# Fitting a minibinder to a flatworm ferredoxin domain

The surface this binder covers centres on a loop rich in glycine, alanine and cysteine, dotted with acidic side chains and bordered by a largely nonpolar patch. It belongs to a 2Fe-2S ferredoxin-type domain-containing protein from Platyhelminthes. The 92-residue minibinder meets it with its second and third helices.

Target sequence: MNRFFRVQLTFEWPDGGGRKTVQANVGDTLFDVVLNNNLDIDGFGACDGELACSTCHLILSDDVYNRLPNPPSEEELDLLDTAPLITDTSRLGCQVIVSEEMDGALIKIPEFVFDTRP

Starting binder: SLLKKLKKLIKLLKVGAKTFKNSKKARKGHKRQLKFFKKVEKSKDERKINYAIYVIEQILNNMMKKAKKNGNLEKYKKGKKSLKIFEKIIEQ

Structure prediction before any mutation:
């Protein structure tokens, strides 16, 4: 097992807010990647990754979503159903484990997660 | 008003945190959570405030359910009390 393997992930902000490419360690969650890289997503992970809210909602591309080894659990799906602007490829970032197959993935930040940066 | 409701709910979250947030990681997460809700409060944006209230309800309810599942009776009991306070705040 290559514990030091890293992939590059690109996060895209809504409404032309730009993109940022970061390195992510295989084995971290997308929640961890957002926090470790200080990505500017207001309100992200309000439950601190406890699977108790939907504020770590992220949107994956079809191909990335379908390549993930584990589908979302029923608990994750119940929370996603409460998220504004969910899509067919929405996941909660605390439940998505970074894998080698995610290298180069584009991850979209949903428009209706709080925030407005001032 | 929704703004007054959010202000009361932020106070409810502060009280709960003082009781159970005894690790450094948990305190940092809670501080980030409160900072976020206060930013929404200051925005005065009714749509964001309404969503923030909904998120607070999610957190209270789901943390209570987790406490019951994990056998943490003390945390479950305080979660139930917090949800009743939440409901009273919303009903006015």
């Amino acid at each position: 097992m290559n514990r030091f393997f890293r992939v590059q992930l690109t996060f895209e902000w809504p409404d032309g807010g730009g993109r940022k490419t970061v390195q992510a360690n295989v084995g971290d969650t997308l929640f961890d990647v957002v926090l470790n890289n200080n990505l500017d997503i207001d309100g992200f992970g309000a439950c601190d990754g406890e699977l108790a809210c939907s504020t770590c909602h992220l949107i994956l591309s079809d191909d990335v979503y379908n390549r993930l080894p584990n589908p979302p659990s029923e608990e994750e799906l119940d929370l996603l159903d409460t998220a504004p602007l969910i899509t067919d490829t929405s996941r909660l970032g605390c439940q998505v484990i970074v894998s080698e197959e995610m290298d180069g993935a584009l991850i979209k930040i949903p428009e209706f997660v709080f925030d407005t940066r001032p | 008003s929704l703004l007054k409701k959010l202000k009361k709910l932020i106070k409810l979250l502060k009280v709960g945190a003082k009781t159970f947030k005894n690790s450094k990681k948990a305190r940092k997460g809670h501080k980030r959570q409160l900072k976020f809700f206060k930013k929404v409060e200051k925005s005065k944006d009714e749509r964001k405030i309404n969503y923030a209230i909904y998120v607070i309800e999610q957190i209270l309810n789901n943390m209570m359910k987790k406490a019951k599942k994990n056998g943490n009776l003390e945390k479950y009991k305080k979660g139930k009390k917090s949800l009743k306070i939440f409901e009273k705040i919303i009903e006015q």

All structures and binding effects here are computed, and none has been measured. Each trial mutates the best design so far, called the parent, and only improvements are carried forward. Mutations always refer to the binder.

## The binding helices and their scaffold

Trial 1. What does Arg32Gln + Ala52Leu + Tyr54Val + Gln58Lys do?

Result: The variant underperforms in silico and cannot be placed reliably on the target. In the parent, Arg32 forms a salt bridge with target Asp48, while binder Gln58 hydrogen-bonds to the target's Ser54 backbone and Thr82. Losing these links could explain the drop, but no mutation is isolated.

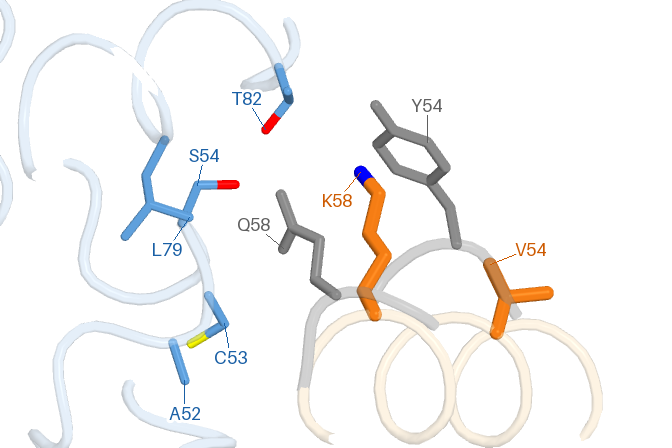
Gln58Lys and Tyr54Val near target Cys53, Ser54 and Thr82, with old side chains gray, new ones orange and target residues blue. Here and below, any dashes link polar atoms that lie close in one sampled model; the text goes by what most predictions agree on, which may be fewer bonds.

Trial 2. Does Lys4Asn, in helix 1, matter?

Result: It is predicted to be harmless. Neither side chain makes lasting contact with the target.

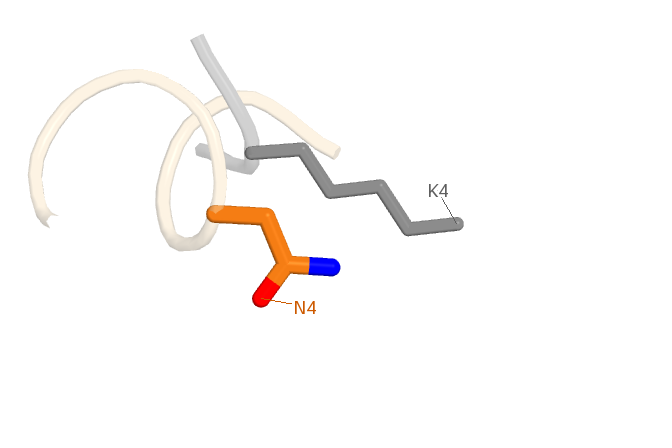
Lys4Asn, with no target residue close enough to show.

Trial 3. How does Tyr54Met fare in helix 3?

Result: Predicted affinity holds steady. Methionine, like tyrosine, only grazes target Thr82, and a new contact between binder Arg47 and target Phe114 brings no evident gain.

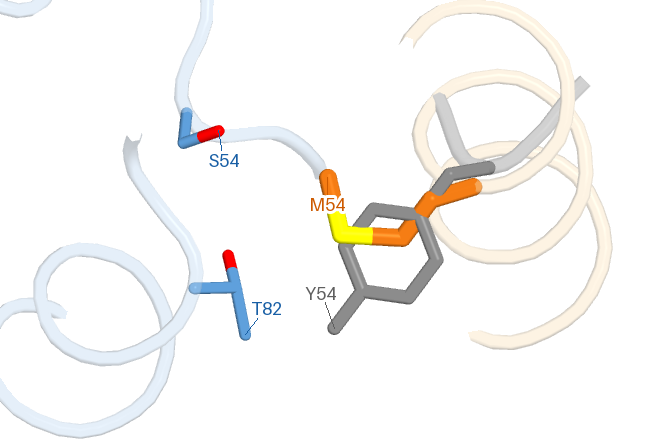
Tyr54Met beside target Ser54 and Thr82.

## Along the acidic loop

Trial 4. What if Lys39Glu reverses a charge on helix 2?

Result: Predicted binding is about the same. The salt bridge to target Asp42 disappears without replacement, suggesting that this parent depends little on it.

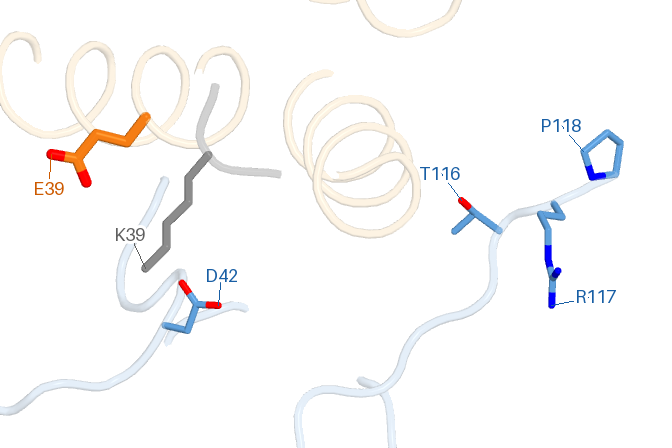
Lys39Glu with target Asp42, Arg117 and Pro118.

Trial 5. What comes of Phe36Glu, one turn away?

Result: The swap is predicted to be harmless. Phenylalanine rests against target Asp42 and Gly43, whereas glutamate keeps the Gly43 contact and hydrogen-bonds to its backbone. Binder Phe37 now reaches target Ala46 and binder Lys39 loses its salt bridge, so gains and losses may cancel.

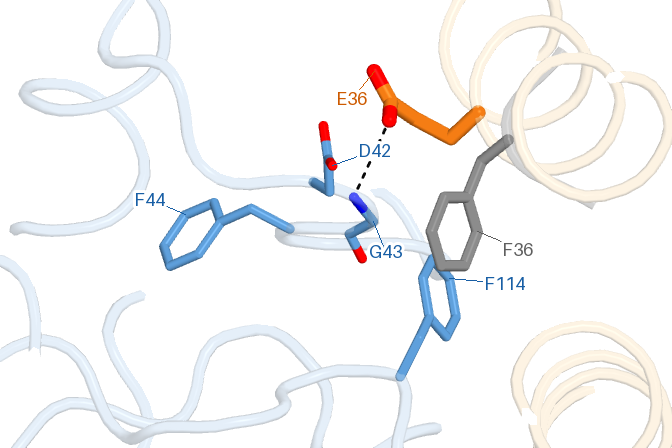
Phe36Glu near target Asp42, Gly43 and Phe44.

Trial 6. How does helix 2 take Gly29Arg?

Result: Predicted affinity falls, and the binder's placement becomes uncertain. The glycine just brushes target Asp48. A positive charge might suit that neighbour, but arginine may be too bulky for the space.

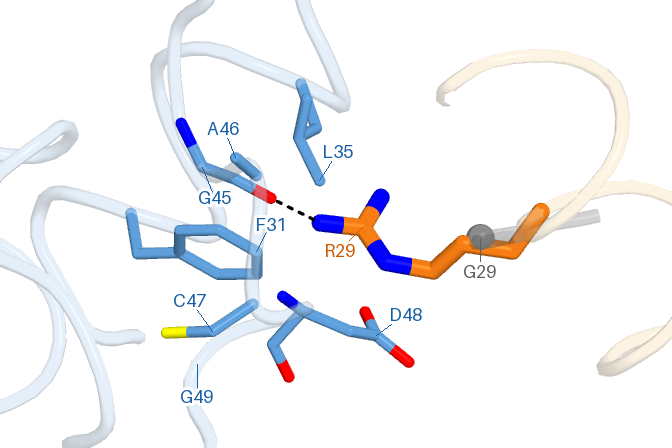
Gly29Arg facing target Phe31, Leu35 and Asp48.

Trial 7. What follows from Arg32Asp + Arg47Gln + Lys48Phe + Met63Ile?

Result: The set is predicted to destabilize the complex, leaving no dependable structure. Binder positions 47 and 48 have no stable contacts to lose, but the parent's Met63 lies against target Glu50 and Ala52, and its Arg32 pairs with target Asp48. Turning that pair into two acids is a plausible cause, though unproven.

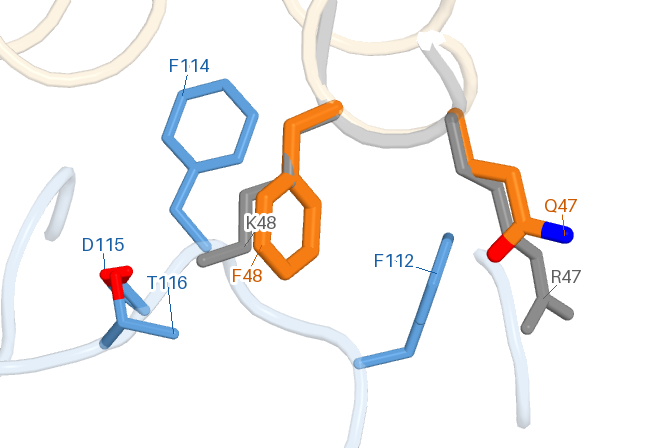
Lys48Phe and Arg47Gln, overlaid on the parent's pose, near target Phe112, Phe114 and Asp115.

Trial 8. And Gln33Glu + Ala52Asp + Ile59Leu + Met63Ile?

Result: This combination is predicted to diminish binding, and its new contacts cannot be trusted. The parent's Gln33 hydrogen-bonds to the backbone of target Ala46, and binder Ile59 covers target Ala46, Cys47 and Cys53. Adding acids near an acidic loop could hurt, as could reshaping the nonpolar contacts.

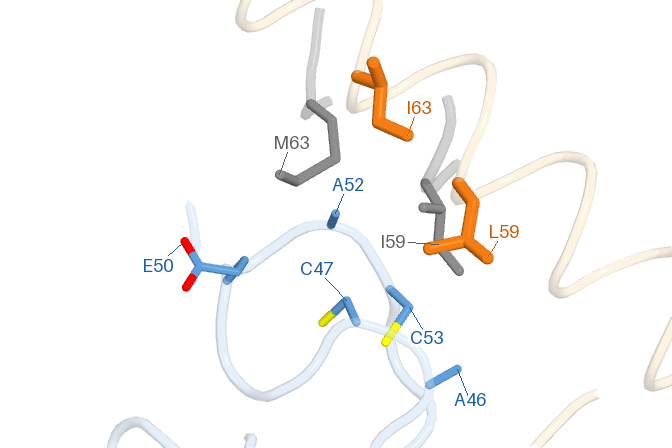
Ile59Leu and Met63Ile with target Cys47, Glu50, Ala52 and Cys53.

Trial 9. What is the effect of Phe36Trp?

Result: It is predicted to boost binding, and the variant becomes the parent. The larger ring keeps its contacts with target Asp42 and Gly43 and extends to Ala46, probably suiting a stretch where small residues leave the backbone exposed. Binder Arg32 gains a hydrogen bond to the backbone of target Gly45, although binder Tyr51 loses touch with target Pro84.

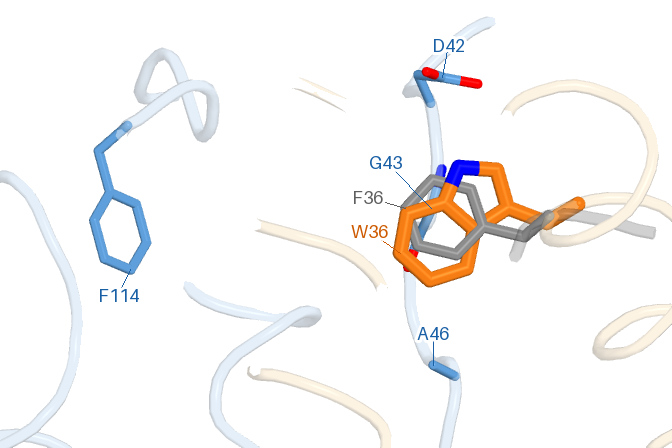
Phe36Trp beside target Asp42, Gly43 and Ala46.

## The aromatic patch and the loop's edges

Trial 10. What happens with Lys25Arg + Arg47Asn + Tyr51His + Tyr54Arg?

Result: Predicted affinity falls sharply, with no credible bound arrangement. In the parent, Arg47 contacts target Val113 and Tyr51 lies against target Phe112 and Phe114. Binder Tyr54, in this parent, meets target Phe114 and hydrogen-bonds to the target's Thr82 backbone. The more polar replacements may cover this greasy patch poorly, but their effects cannot be separated.

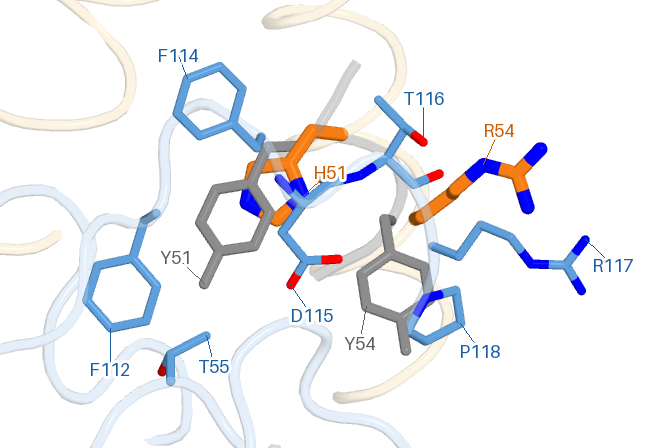
Tyr54Arg and Tyr51His near target Thr55, Phe112 and Phe114.

Trial 11. Does Gln33Ala make a difference?

Result: It performs on par with the parent in silico. A nonpolar contact with target Ala46 replaces the hydrogen bond to its backbone, apparently a fair trade, even though binder Arg32 loses a bond to the backbone of target Phe44.

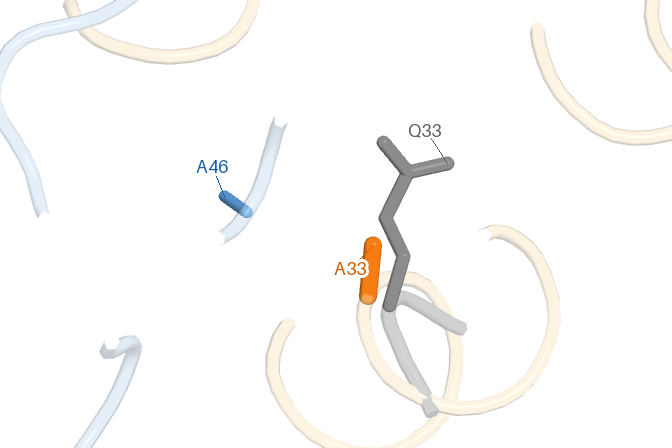
Gln33Ala next to target Ala46.

Trial 12. What about Lys66Arg, farther along helix 3?

Result: The mutation is predicted to be harmful. Lysine engages both the backbone and the charge of target Glu50. Arginine keeps the backbone bond and adds another to target Leu51, but moves its salt bridge to target Glu75. These contacts do not readily explain the decline.

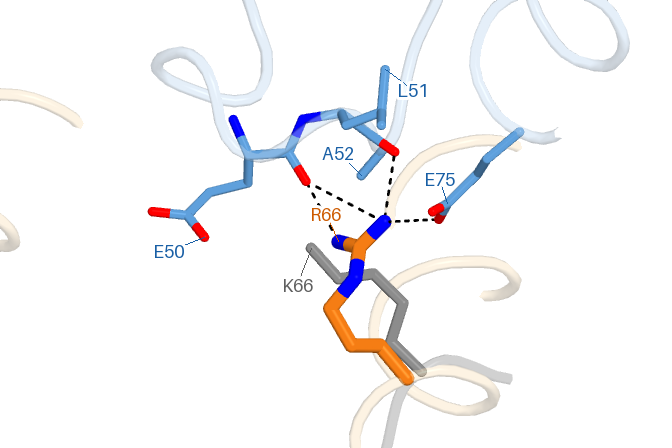
Lys66Arg among target Glu50, Leu51 and Glu75.

Trial 13. Where does Lys39Arg + Tyr51Val + Gln58Pro + Ile90Val lead?

Result: The variant underperforms badly in silico, and its position on the target is unresolved. Valine at 51 removes the ring that meets target Phe112 and Phe114. Proline cannot reproduce glutamine's hydrogen bonds to target Ser54 and Thr82, and may kink helix 3. Both are reasonable suspects, but neither is tested alone.

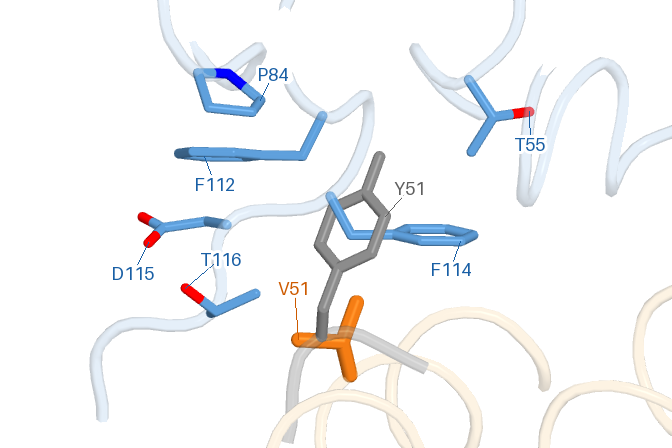
Tyr51Val with target Thr55, Pro84, Phe112 and Phe114.

Trial 14. How does Lys48Arg compare?

Result: Predicted affinity scarcely moves. Lysine only skims target Val113, while arginine forms a salt bridge with target Asp42. Binder Arg47 loses its contact with target Val113, perhaps offsetting the gain.

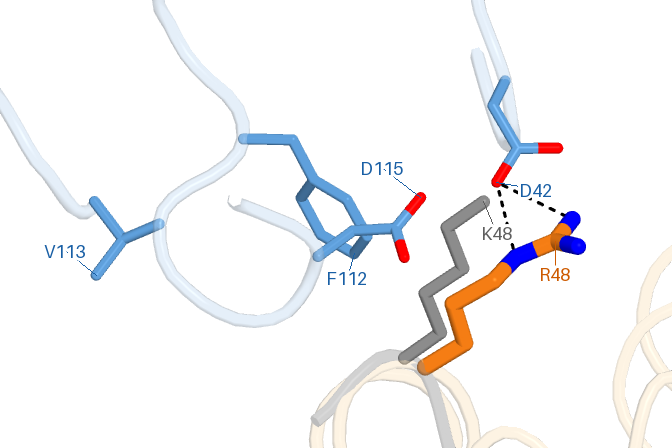
Lys48Arg near target Asp42 and Val113.

## Target Asp48 and the surrounding loop

Trial 15. What does Lys25Asn do on helix 2?

Result: It is predicted to diminish binding. Both side chains make only marginal contact with target Asp48, but binder Arg32 loses its salt bridge to that residue and its hydrogen bond to target Gly45. The cost may therefore be indirect.

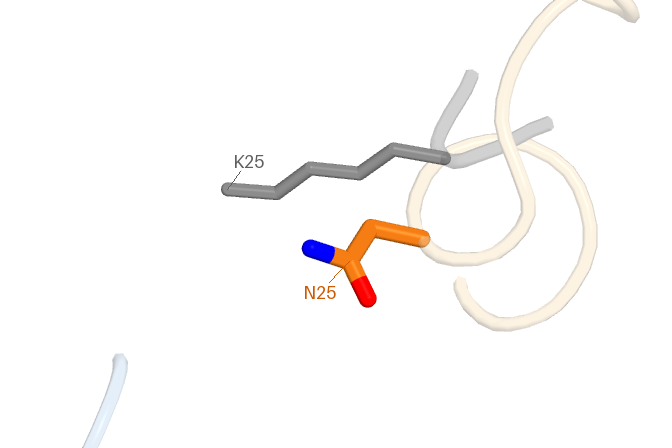
Lys25Asn, with no target residue within drawing range.

Trial 16. What changes with Gly29Asp?

Result: It is predicted to destabilize the complex severely. The new acid sits close to target Asp48, and binder Arg32 loses its links to target Phe44, Gly45 and Asp48. Since arginine at 29 also underperforms, crowding may be the shared problem, compounded here by charge repulsion.

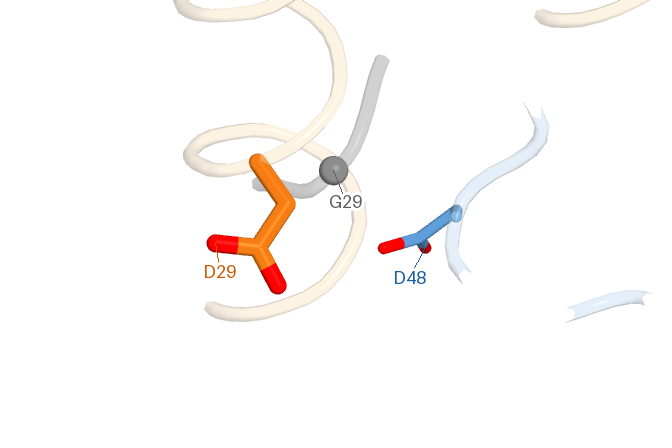
Gly29Asp beside target Asp48.

Trial 17. How does Lys24Pro + Tyr54Met + Ile59Met + Asn62Val fare?

Result: It outperforms the parent in silico and takes its place. Binder Met59 keeps the contact with target Cys47 and trades target Ala46 for Ala52, with which it also forms a backbone-to-backbone hydrogen bond. Binder Val62 stays against that alanine without asparagine's hydrogen bond. Binder Met54 gives up tyrosine's links to target Thr82 and Phe114 for glancing contacts, and position 24 stays off the interface.

Elsewhere, binder Tyr51 gains target Thr55 and Pro84, and binder Gln58 gains target Leu79. The binder's Trp36 and Met63 part from target Asp42 and Ala52, respectively, and binder Lys66 loses its salt bridge. Helix 3 may be better seated overall, but the credit belongs to the whole set.

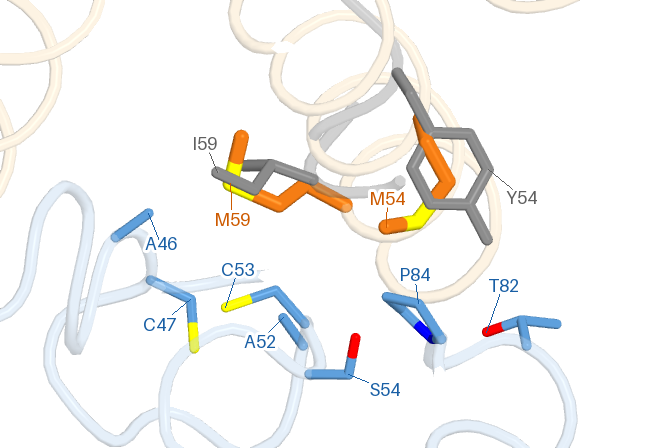
Ile59Met and Tyr54Met with target Cys47, Ala52, Thr82 and Pro84.

Trial 18. What is the outcome of Arg32His?

Result: Predicted affinity falls steeply, and no convincing complex emerges. Histidine is shorter than arginine and mostly uncharged, so it probably cannot sustain the salt bridge to target Asp48. That fits the declines in the sets carrying glutamine or aspartate here.

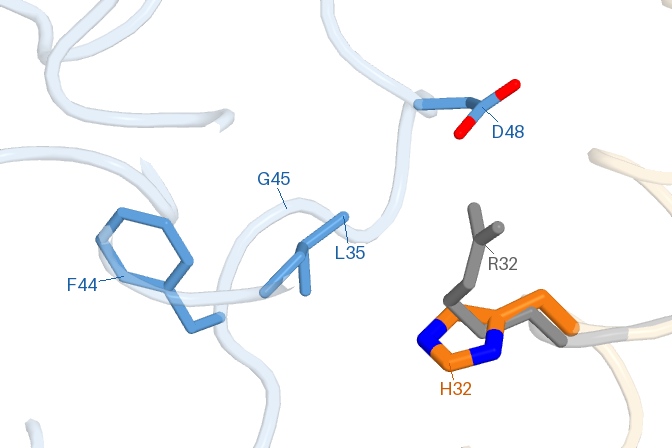
Arg32His, overlaid on the parent's pose, near target Leu35, Gly45 and Asp48.

Trial 19. What does Lys39Arg do by itself?

Result: It is predicted to be helpful and is kept. The salt bridge to target Asp42 persists, and binder Trp36 regains contact with that residue. Because glutamate at 39 is tolerated in the starting design, the benefit may come from how arginine fits beside the tryptophan rather than from charge.

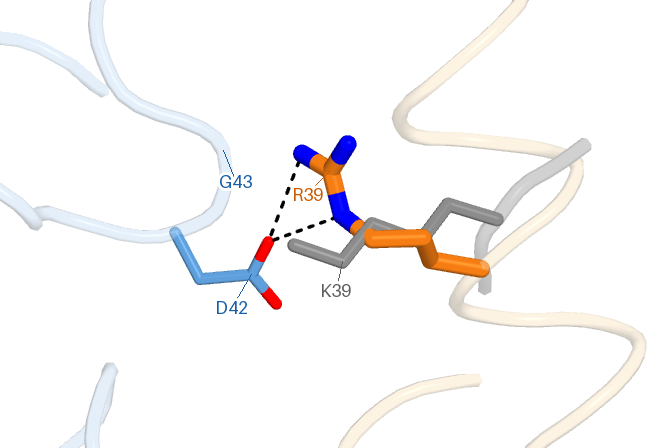
Lys39Arg beside target Asp42 and Gly43.

## The interface as a whole

The best design carries Lys24Pro + Phe36Trp + Lys39Arg + Tyr54Met + Ile59Met + Asn62Val. It far outperforms the start in silico, and its interface is modelled with confidence.

Final binder: SLLKKLKKLIKLLKVGAKTFKNSPKARKGHKRQLKWFKRVEKSKDERKINYAIMVIEQMLNVMMKKAKKNGNLEKYKKGKKSLKIFEKIIEQ

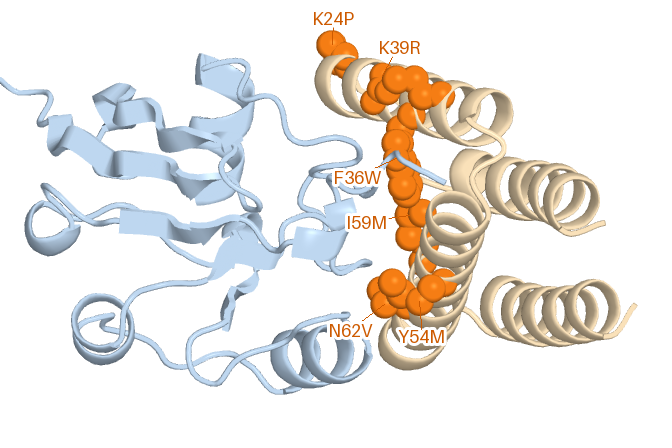
The final complex, with the target pale blue, the binder pale orange and side chains that differ from the start as orange spheres.

On binder helix 2, the predictions favor arginine at 32 to reach target Asp48 and the nearby backbone, with glycine at 29 and lysine at 25 retained. They also favor a broad tryptophan ring at 36 over target Gly43 and Ala46, accompanied by arginine at 39 facing target Asp42.

On helix 3, the favored design has aromatic Tyr51 against the nonpolar patch, hydrogen-bonding Gln58 at target Ser54 and Thr82, and nonpolar Met59 and Val62 over target Ala52, although these positions are tested only in combinations. Lysine is preferred to arginine at binder position 66, while positions 4, 33, 48 and 54 each tolerate the single swap tried.

The predictions argue against shortening or neutralizing binder Arg32 and against putting bulk, especially an acid, at position 29. More tentatively, they discourage removing the ring at 51 or placing proline in the middle of helix 3.